# Designing a minibinder against an SCP2 domain protein

The site on this SCP2 domain-containing protein from Cystobacterineae poses a mixed chemical problem. Leucines and valines offer a greasy surface, but arginines and glutamates lie close by, so a binder must cover hydrocarbon while accommodating charges of both signs.

Target sequence: MTELSVQALLARSFALLTREQPQAHERILMPLAGLAVALKIDAEHFTAAFTSTQAHLRAVDGQESITVGTSRRTILEVLDDRRMLTEAVLSNAVEVVGPLEVLLRAHEGLIRYVHGAVRCAGFPSLIHQLRLTCADTPERKAEAHG

Starting 93-residue binder: NDEEKLSKILLKLFAIFMAAVQDKAEKDGNEDLRDDLYDAVIKEVKKLKGKKSLNPEEVIEEFLEAMRDKLEDNGFSKKDIDEIMKQMRELVN

Computed backbone of the complex, before any changes:
Amino acid sequence: MTELSVQALLARSFALLTREQPQAHERILMPLAGLAVALKIDAEHFTAAFTSTQAHLRAVDGQESITVGTSRRTILEVLDDRRMLTEAVLSNAVEVVGPLEVLLRAHEGLIRYVHGAVRCAGFPSLIHQLRLTCADTPERKAEAHG
Amino acid sequence: NDEEKLSKILLKLFAIFMAAVQDKAEKDGNEDLRDDLYDAVIKEVKKLKGKKSLNPEEVIEEFLEAMRDKLEDNGFSKKDIDEIMKQMRELVN
């Protein structure tokens, strides 16, 4: 099976939110509406653009509101509840560049995204696929393996 | 560079502030608290952006004062406010 990009996994996560957690999806988009976020995640570089009703993933085109840089490792640590998102921002494991108001909106949207996405029943499958794309952690043996 | 450094500091202060707000919202069962305070902070940031005469230290102090006021207005105890403000000021220093 071809492993999915982070861009594709992120797109699928918004589809899950729309279907499984529509109220959370709406709340995530409130701070994000009108923003285009350039994402640099390891070797991937793409844009998530937001309206009041949709997240739309596309190629970077130079019109982005902010840039956010991070890694698959940091993403997994946060989603596995091994690292608080606040600490990742404070330590620059999630790096952000942009105007202050936009940074605050993006941070709030990210918090709301994490809170909503982890409540989707389909989200663990996406996390599993993300782990498969991470060369440094492809078989960190499940915590209770034997 | 100086403007980017200021924005990073203020983002980190905001992150500390909103984490504390989230904790109180959960403890009190107050679903509106986090949204209300997020909106209030955004309004304060817009006010600060309009004050072009402030140097970075003045921007940080005005932001900290505004955050303290929001905590006071929203039922945080004095003990909790002092601890939150201590965390934020340690980041600045």

All structures and binding effects here come from computation, and none is an experimental finding. Each variant is built on and compared with the current lead, initially the starting design. Mutations are always in the binder, and target residues are marked as such.

1. D35S and L91E alter a helix 2 aspartate that forms salt bridges with target R27 and R112, and a helix 4 leucine resting on target L90. The pair is predicted to impair binding and is dropped. S35 only grazes target R112, and E91 hardly reaches target L90. Losing either the charge pairing or the hydrophobic contact could be responsible.

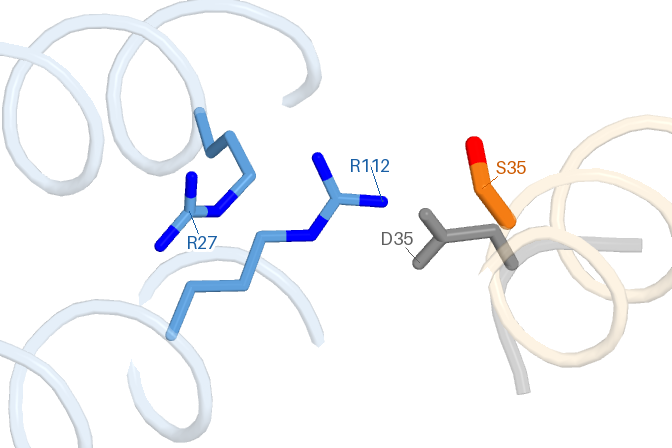
D35S beside target R27 and R112, with the old side chain gray, the new one orange and target residues blue. Throughout, dashed lines are the polar contacts of just the one model drawn; a bond that most other predictions lack is treated as absent in the text.

2. Y38F removes the hydroxyl from a helix 2 tyrosine lying against target E108. Predicted binding is essentially unchanged, so the tyrosine stays. F38 touches target P31, R105 and E108, suggesting that the ring serves adequately without its hydroxyl.

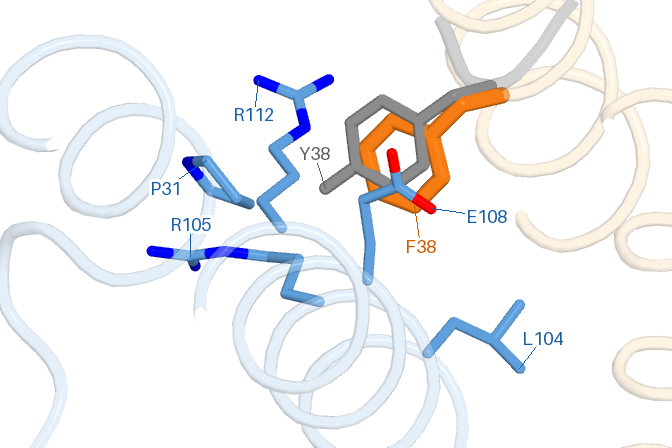
Y38F among target P31, L104, R105, E108 and R112.

3. D35L and K46E replace the arginine-paired aspartate and a helix 2 lysine that bridges to target E101. Together they are predicted to impair binding, and neither is kept. L35 merely brushes target R112, while E46 loses steady contact and binder K49 takes over the bridge. Leucine cannot balance the arginines, and glutamate may be repelled by target E101.

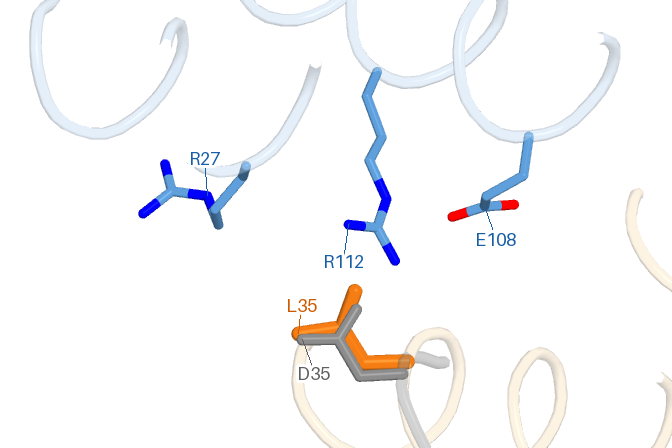
D35L near target R27, E108 and R112.

4. E4L and K46L change a helix 1 glutamate that skims target V97 and the lysine paired with target E101. Binding is predicted to suffer, leaving the current lead in place. L4 finds no lasting partner, and L46 touches target E101 without offering a charge. Binder K49 again supplies a bridge, but binder K12 loses its hydrogen bond to target N92, so the cause is uncertain.

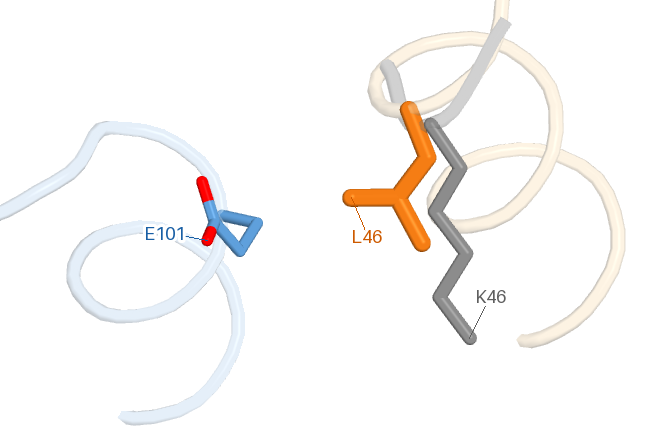
K46L next to target E101.

5. F14Y adds a hydroxyl to the helix 1 ring against target L104 and H107, and D35E lengthens the acid paired with target R27 and R112. This variant is predicted to improve binding greatly and becomes the current lead. Y14 keeps the same neighbors, while E35 retains the salt bridges and also lies against target R112. Extra reach may suit the arginines, although the effects of the two mutations cannot be separated.

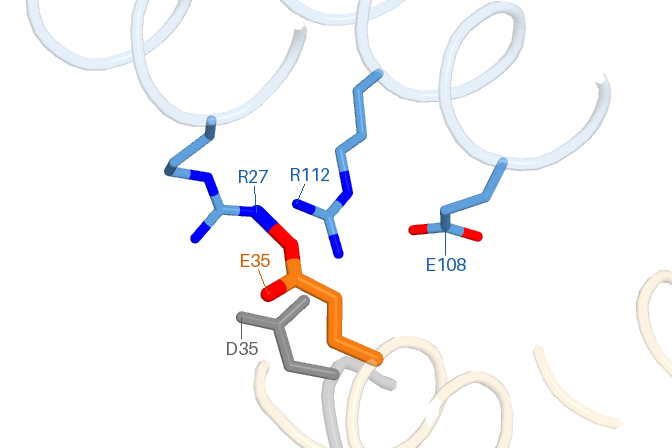
D35E with target R27, E108 and R112.

6. Y14H and E35I replace the ring beside target L104 and H107 and the acid bridging target R27 and R112. The prediction is of severely impaired binding, and both are discarded. H14 keeps its neighbors and hydrogen-bonds to target H107, but I35 scarcely meets target R112. The new bond apparently cannot offset the lost charge, the smaller ring, or both.

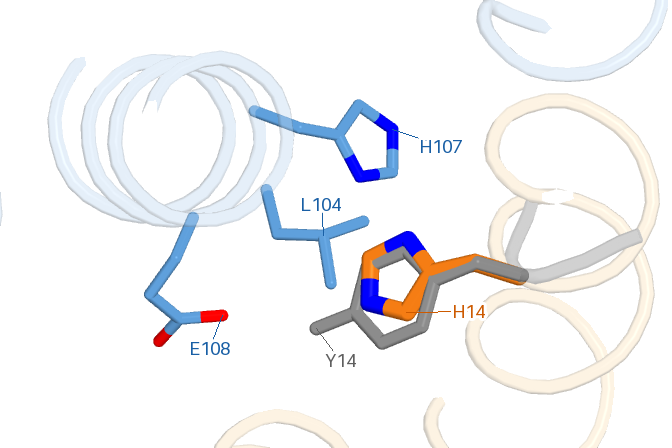
Y14H beside target L104, H107 and E108.

7. S7A trims a helix 1 serine touching target L100, while E35D shortens the arginine-paired acid. Binding is predicted to be greatly impaired, so the current lead stands. A7 still meets target L100. D35 keeps the salt bridges but loses the close fit against target R112, and binder K12 loses a hydrogen bond to the backbone of target L90. Acid length may matter, though this variant alone cannot show it.

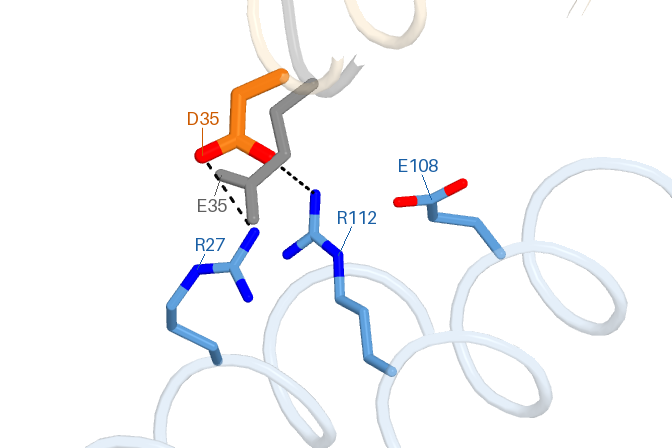
E35D facing target R27, E108 and R112.

8. L11F enlarges a helix 1 leucine that, in the current lead, contacts target V96 and L103. The mutation is predicted to improve binding and is carried forward. F11 keeps those partners and also reaches target V89 and H107. The broad ring probably fills this largely hydrophobic patch more completely.

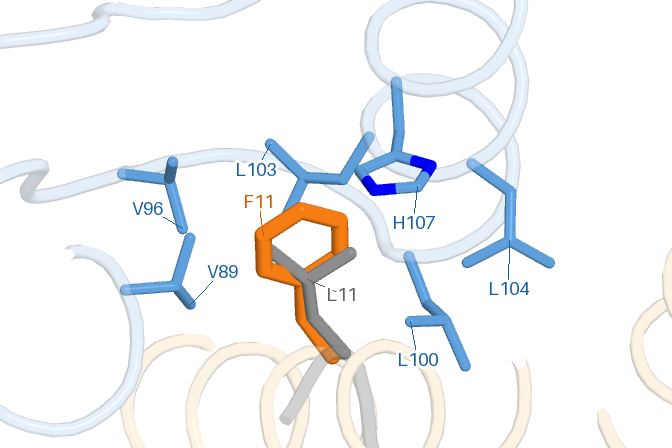
L11F among target V89, V96, L100, L103, L104 and H107.

9. L10F and I42R change a helix 1 leucine on target L100 and a helix 2 isoleucine on target L104. The combination is predicted to impair binding and is set aside. F10 stays on target L100, while R42 still touches target L104 and bridges to target E101, but lies near the positive target R105. Repulsion may contribute, as may added bulk, since neighboring helix 1 contacts shift.

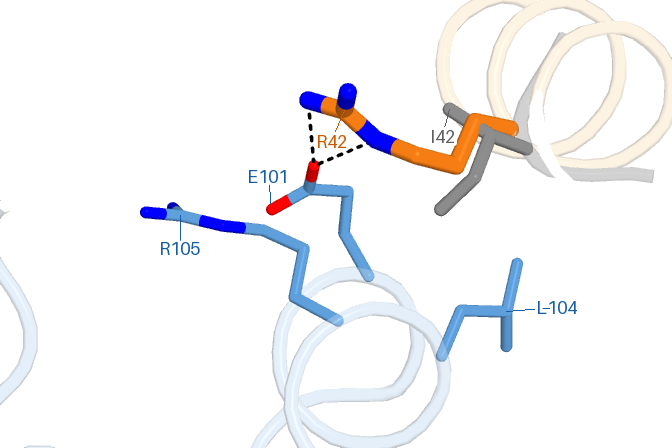
I42R near target E101, L104 and R105.

10. L10A shrinks the leucine on target L100. R34Y replaces a helix 2 arginine that bridges to target E108 and touches target I111, close to the like charges of target R27 and R112. Predicted binding is heavily impaired, and neither mutation survives. A10 still touches target L100, and Y34 makes only a hydrogen bond to target E108. Alanine may cover too little surface, or the tyrosine may fit poorly.

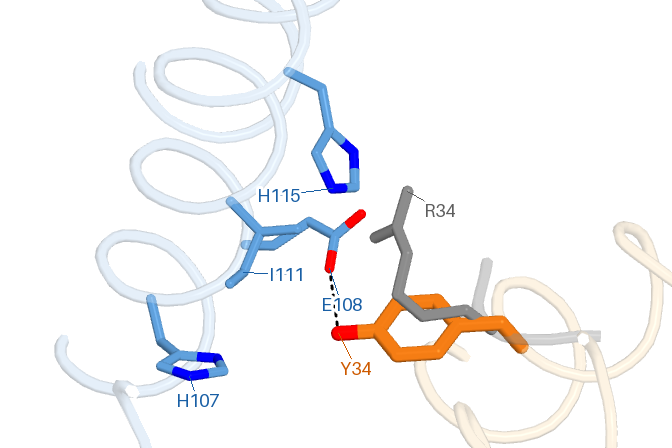
R34Y with target H107, E108, I111 and H115.

11. K12D reverses the charge of a helix 1 lysine that lies across target V89 and L90 and hydrogen-bonds to target N92. Y14M removes the ring against target L104 and H107. A large impairment of binding is predicted, so the current lead remains. D12 retains only target L90, whereas M14 keeps the tyrosine's partners. Aspartate seems too short to replace lysine, but losing the ring could also matter.

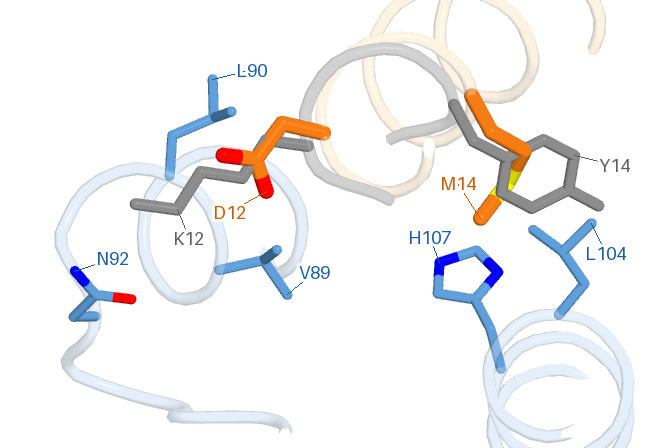
K12D and Y14M beside target V89, L90, N92, L104 and H107.

12. V41M alters a helix 2 valine that just grazes target L104, and M85E a helix 4 methionine with no stable target contact. This pair is predicted to impair binding sharply and is not retained. Neither new residue engages the target, so direct contacts do not explain the result. Binder E4, S7 and K8 lose contacts, perhaps reflecting disturbed packing within the binder.

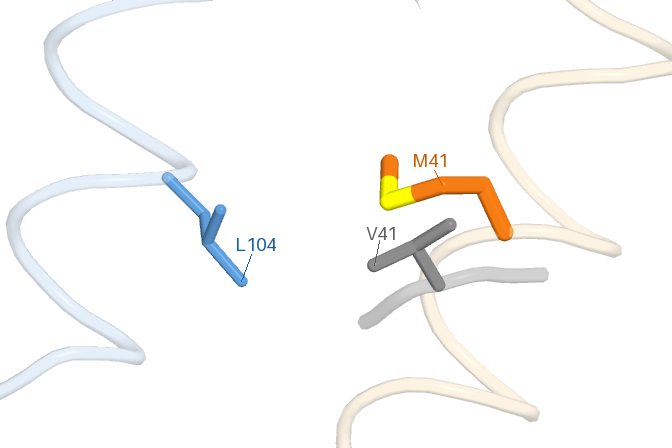
V41M near target L104.

13. Y38K replaces the tyrosine now lying against target R105 and E108. On its own, it is predicted to impair binding, and tyrosine stays. K38 touches target E108 without forming a salt bridge, and binder E35 loses its bridge to target R27. Given that phenylalanine is tolerated, a flat, uncharged ring probably suits this spot better than a flexible cation.

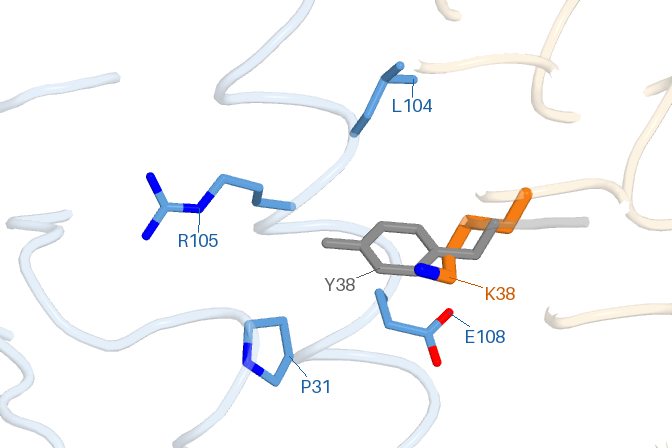
Y38K among target P31, L104, R105 and E108.

14. R34P removes the arginine that meets target E108 and I111. Little change in binding is predicted, and the current lead is kept. P34 has no steady target contact, while binder M18 now touches target H107. The arginine's attraction may be offset by repulsion from target R27 and R112. Losing its salt bridge thus seems an unlikely sole explanation for variant 10.

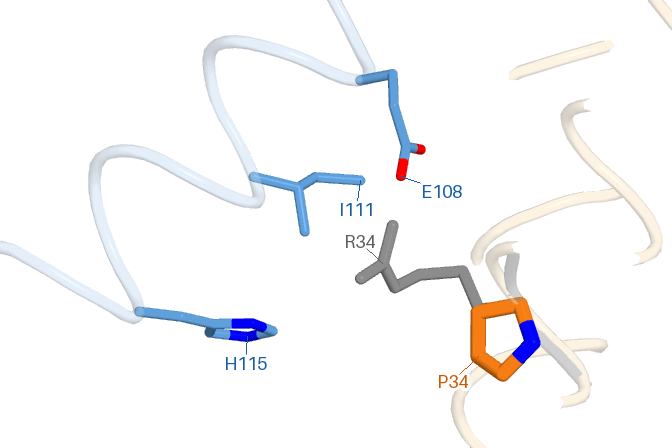
R34P near target E108, I111 and H115.

15. I42L reshapes the side chain on target L104, and G50K replaces a helix 2 glycine with no lasting target contact. Predicted binding holds about level, so neither is adopted. L42 touches target E101, L104 and R105, while K50 stays unengaged. Leucine appears an adequate hydrophobic substitute. Binder K46 loses its salt bridge, hinting that this pairing is not essential.

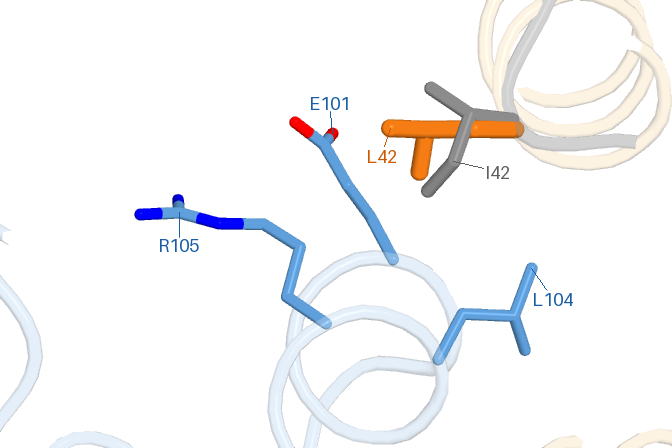
I42L with target E101, L104 and R105.

16. L10V shortens the leucine on target L100, and A19D changes a helix 1 alanine against target T86. The variant is predicted to bind about as well as the current lead, which stays. V10 preserves its contact, and D19 adds a hydrogen bond to target T86. That bond may only repay the cost of stripping water from the acid, or the mutations may offset each other.

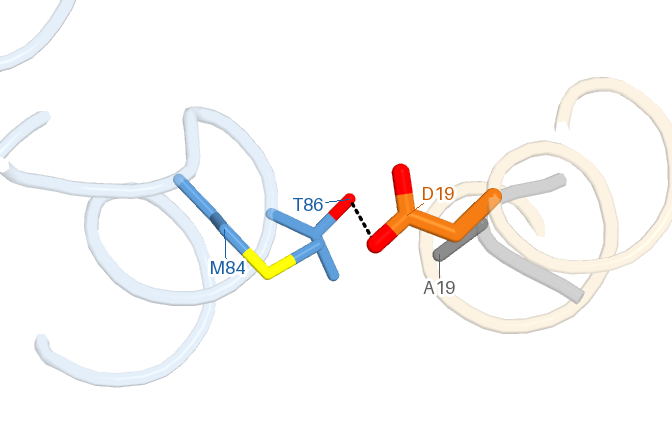
A19D beside target M84 and T86.

17. S7A now comes alone, at the serine touching target L100. It has no appreciable predicted effect on binding and is not taken up. A7 keeps the contact, so the hydroxyl seems dispensable. This points to E35D as the likely cause of the loss in variant 7, although that variant lacked F11.

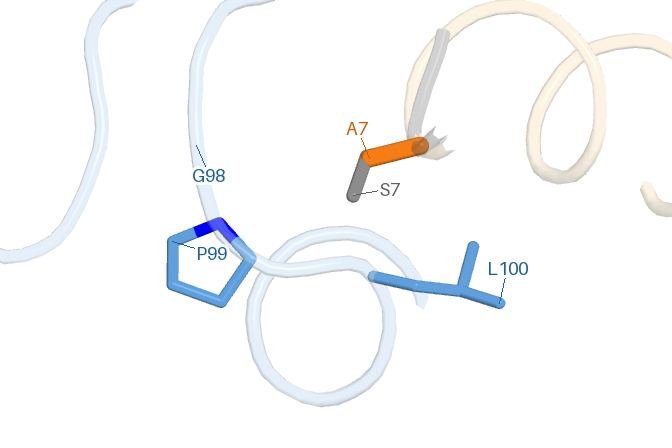
S7A near target G98, P99 and L100.

18. K12W replaces the lysine spanning target V89, L90 and N92. Binding is predicted to be strongly impaired, and lysine is retained. W12 touches target T86 and L90 but gives up target V89 and the hydrogen bond to target N92, while binder E4, S7 and K8 lose contacts. A rigid, bulky ring apparently cannot imitate a slender chain with a polar tip.

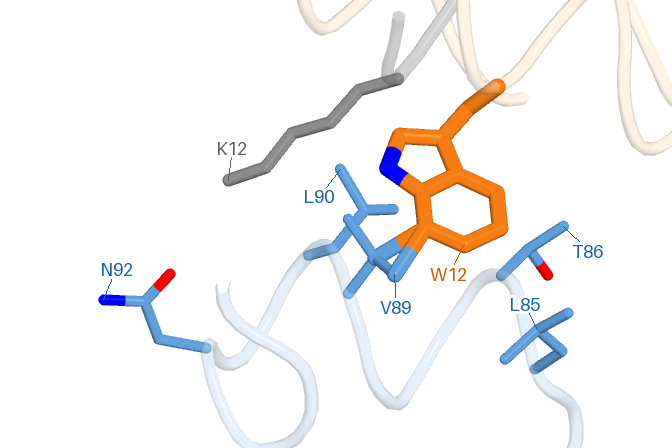
K12W among target L85, T86, V89, L90 and N92.

The best design is variant 8, which carries L11F, F14Y and D35E and is predicted to bind far better than the starting design, with a confidently modelled interface.

Final binder: NDEEKLSKILFKLYAIFMAAVQDKAEKDGNEDLREDLYDAVIKEVKKLKGKKSLNPEEVIEEFLEAMRDKLEDNGFSKKDIDEIMKQMRELVN

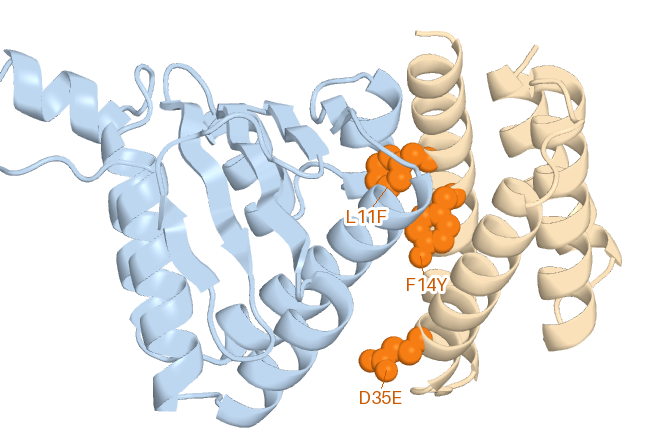
The final complex, with the target pale blue, the binder pale orange and side chains that differ from the start as orange spheres.

The predictions favor a binder whose helix 1 covers the target's hydrophobic surface while helix 2 meets its charges. On helix 1, they favor phenylalanine at 11 against target V89, V96, L103 and H107, and lysine at 12 reaching across target L90 to target N92. Tyrosine at 14 fits beside target L104 and H107, though its own contribution is never isolated. On helix 2, they favor glutamate at 35 for target R27 and R112, an aromatic ring at 38, and a branched hydrophobic residue at 42 against target L104. Binder positions 7 and 34 tolerate alanine and proline, respectively.

The changes to avoid are tryptophan at 12, lysine at 38 and, judging from paired mutations, a shorter or uncharged residue at 35. Replacing binder K46 or combining V41M with M85E also warrants caution. An added hydrogen bond or salt bridge does not by itself ensure better predicted binding at this site.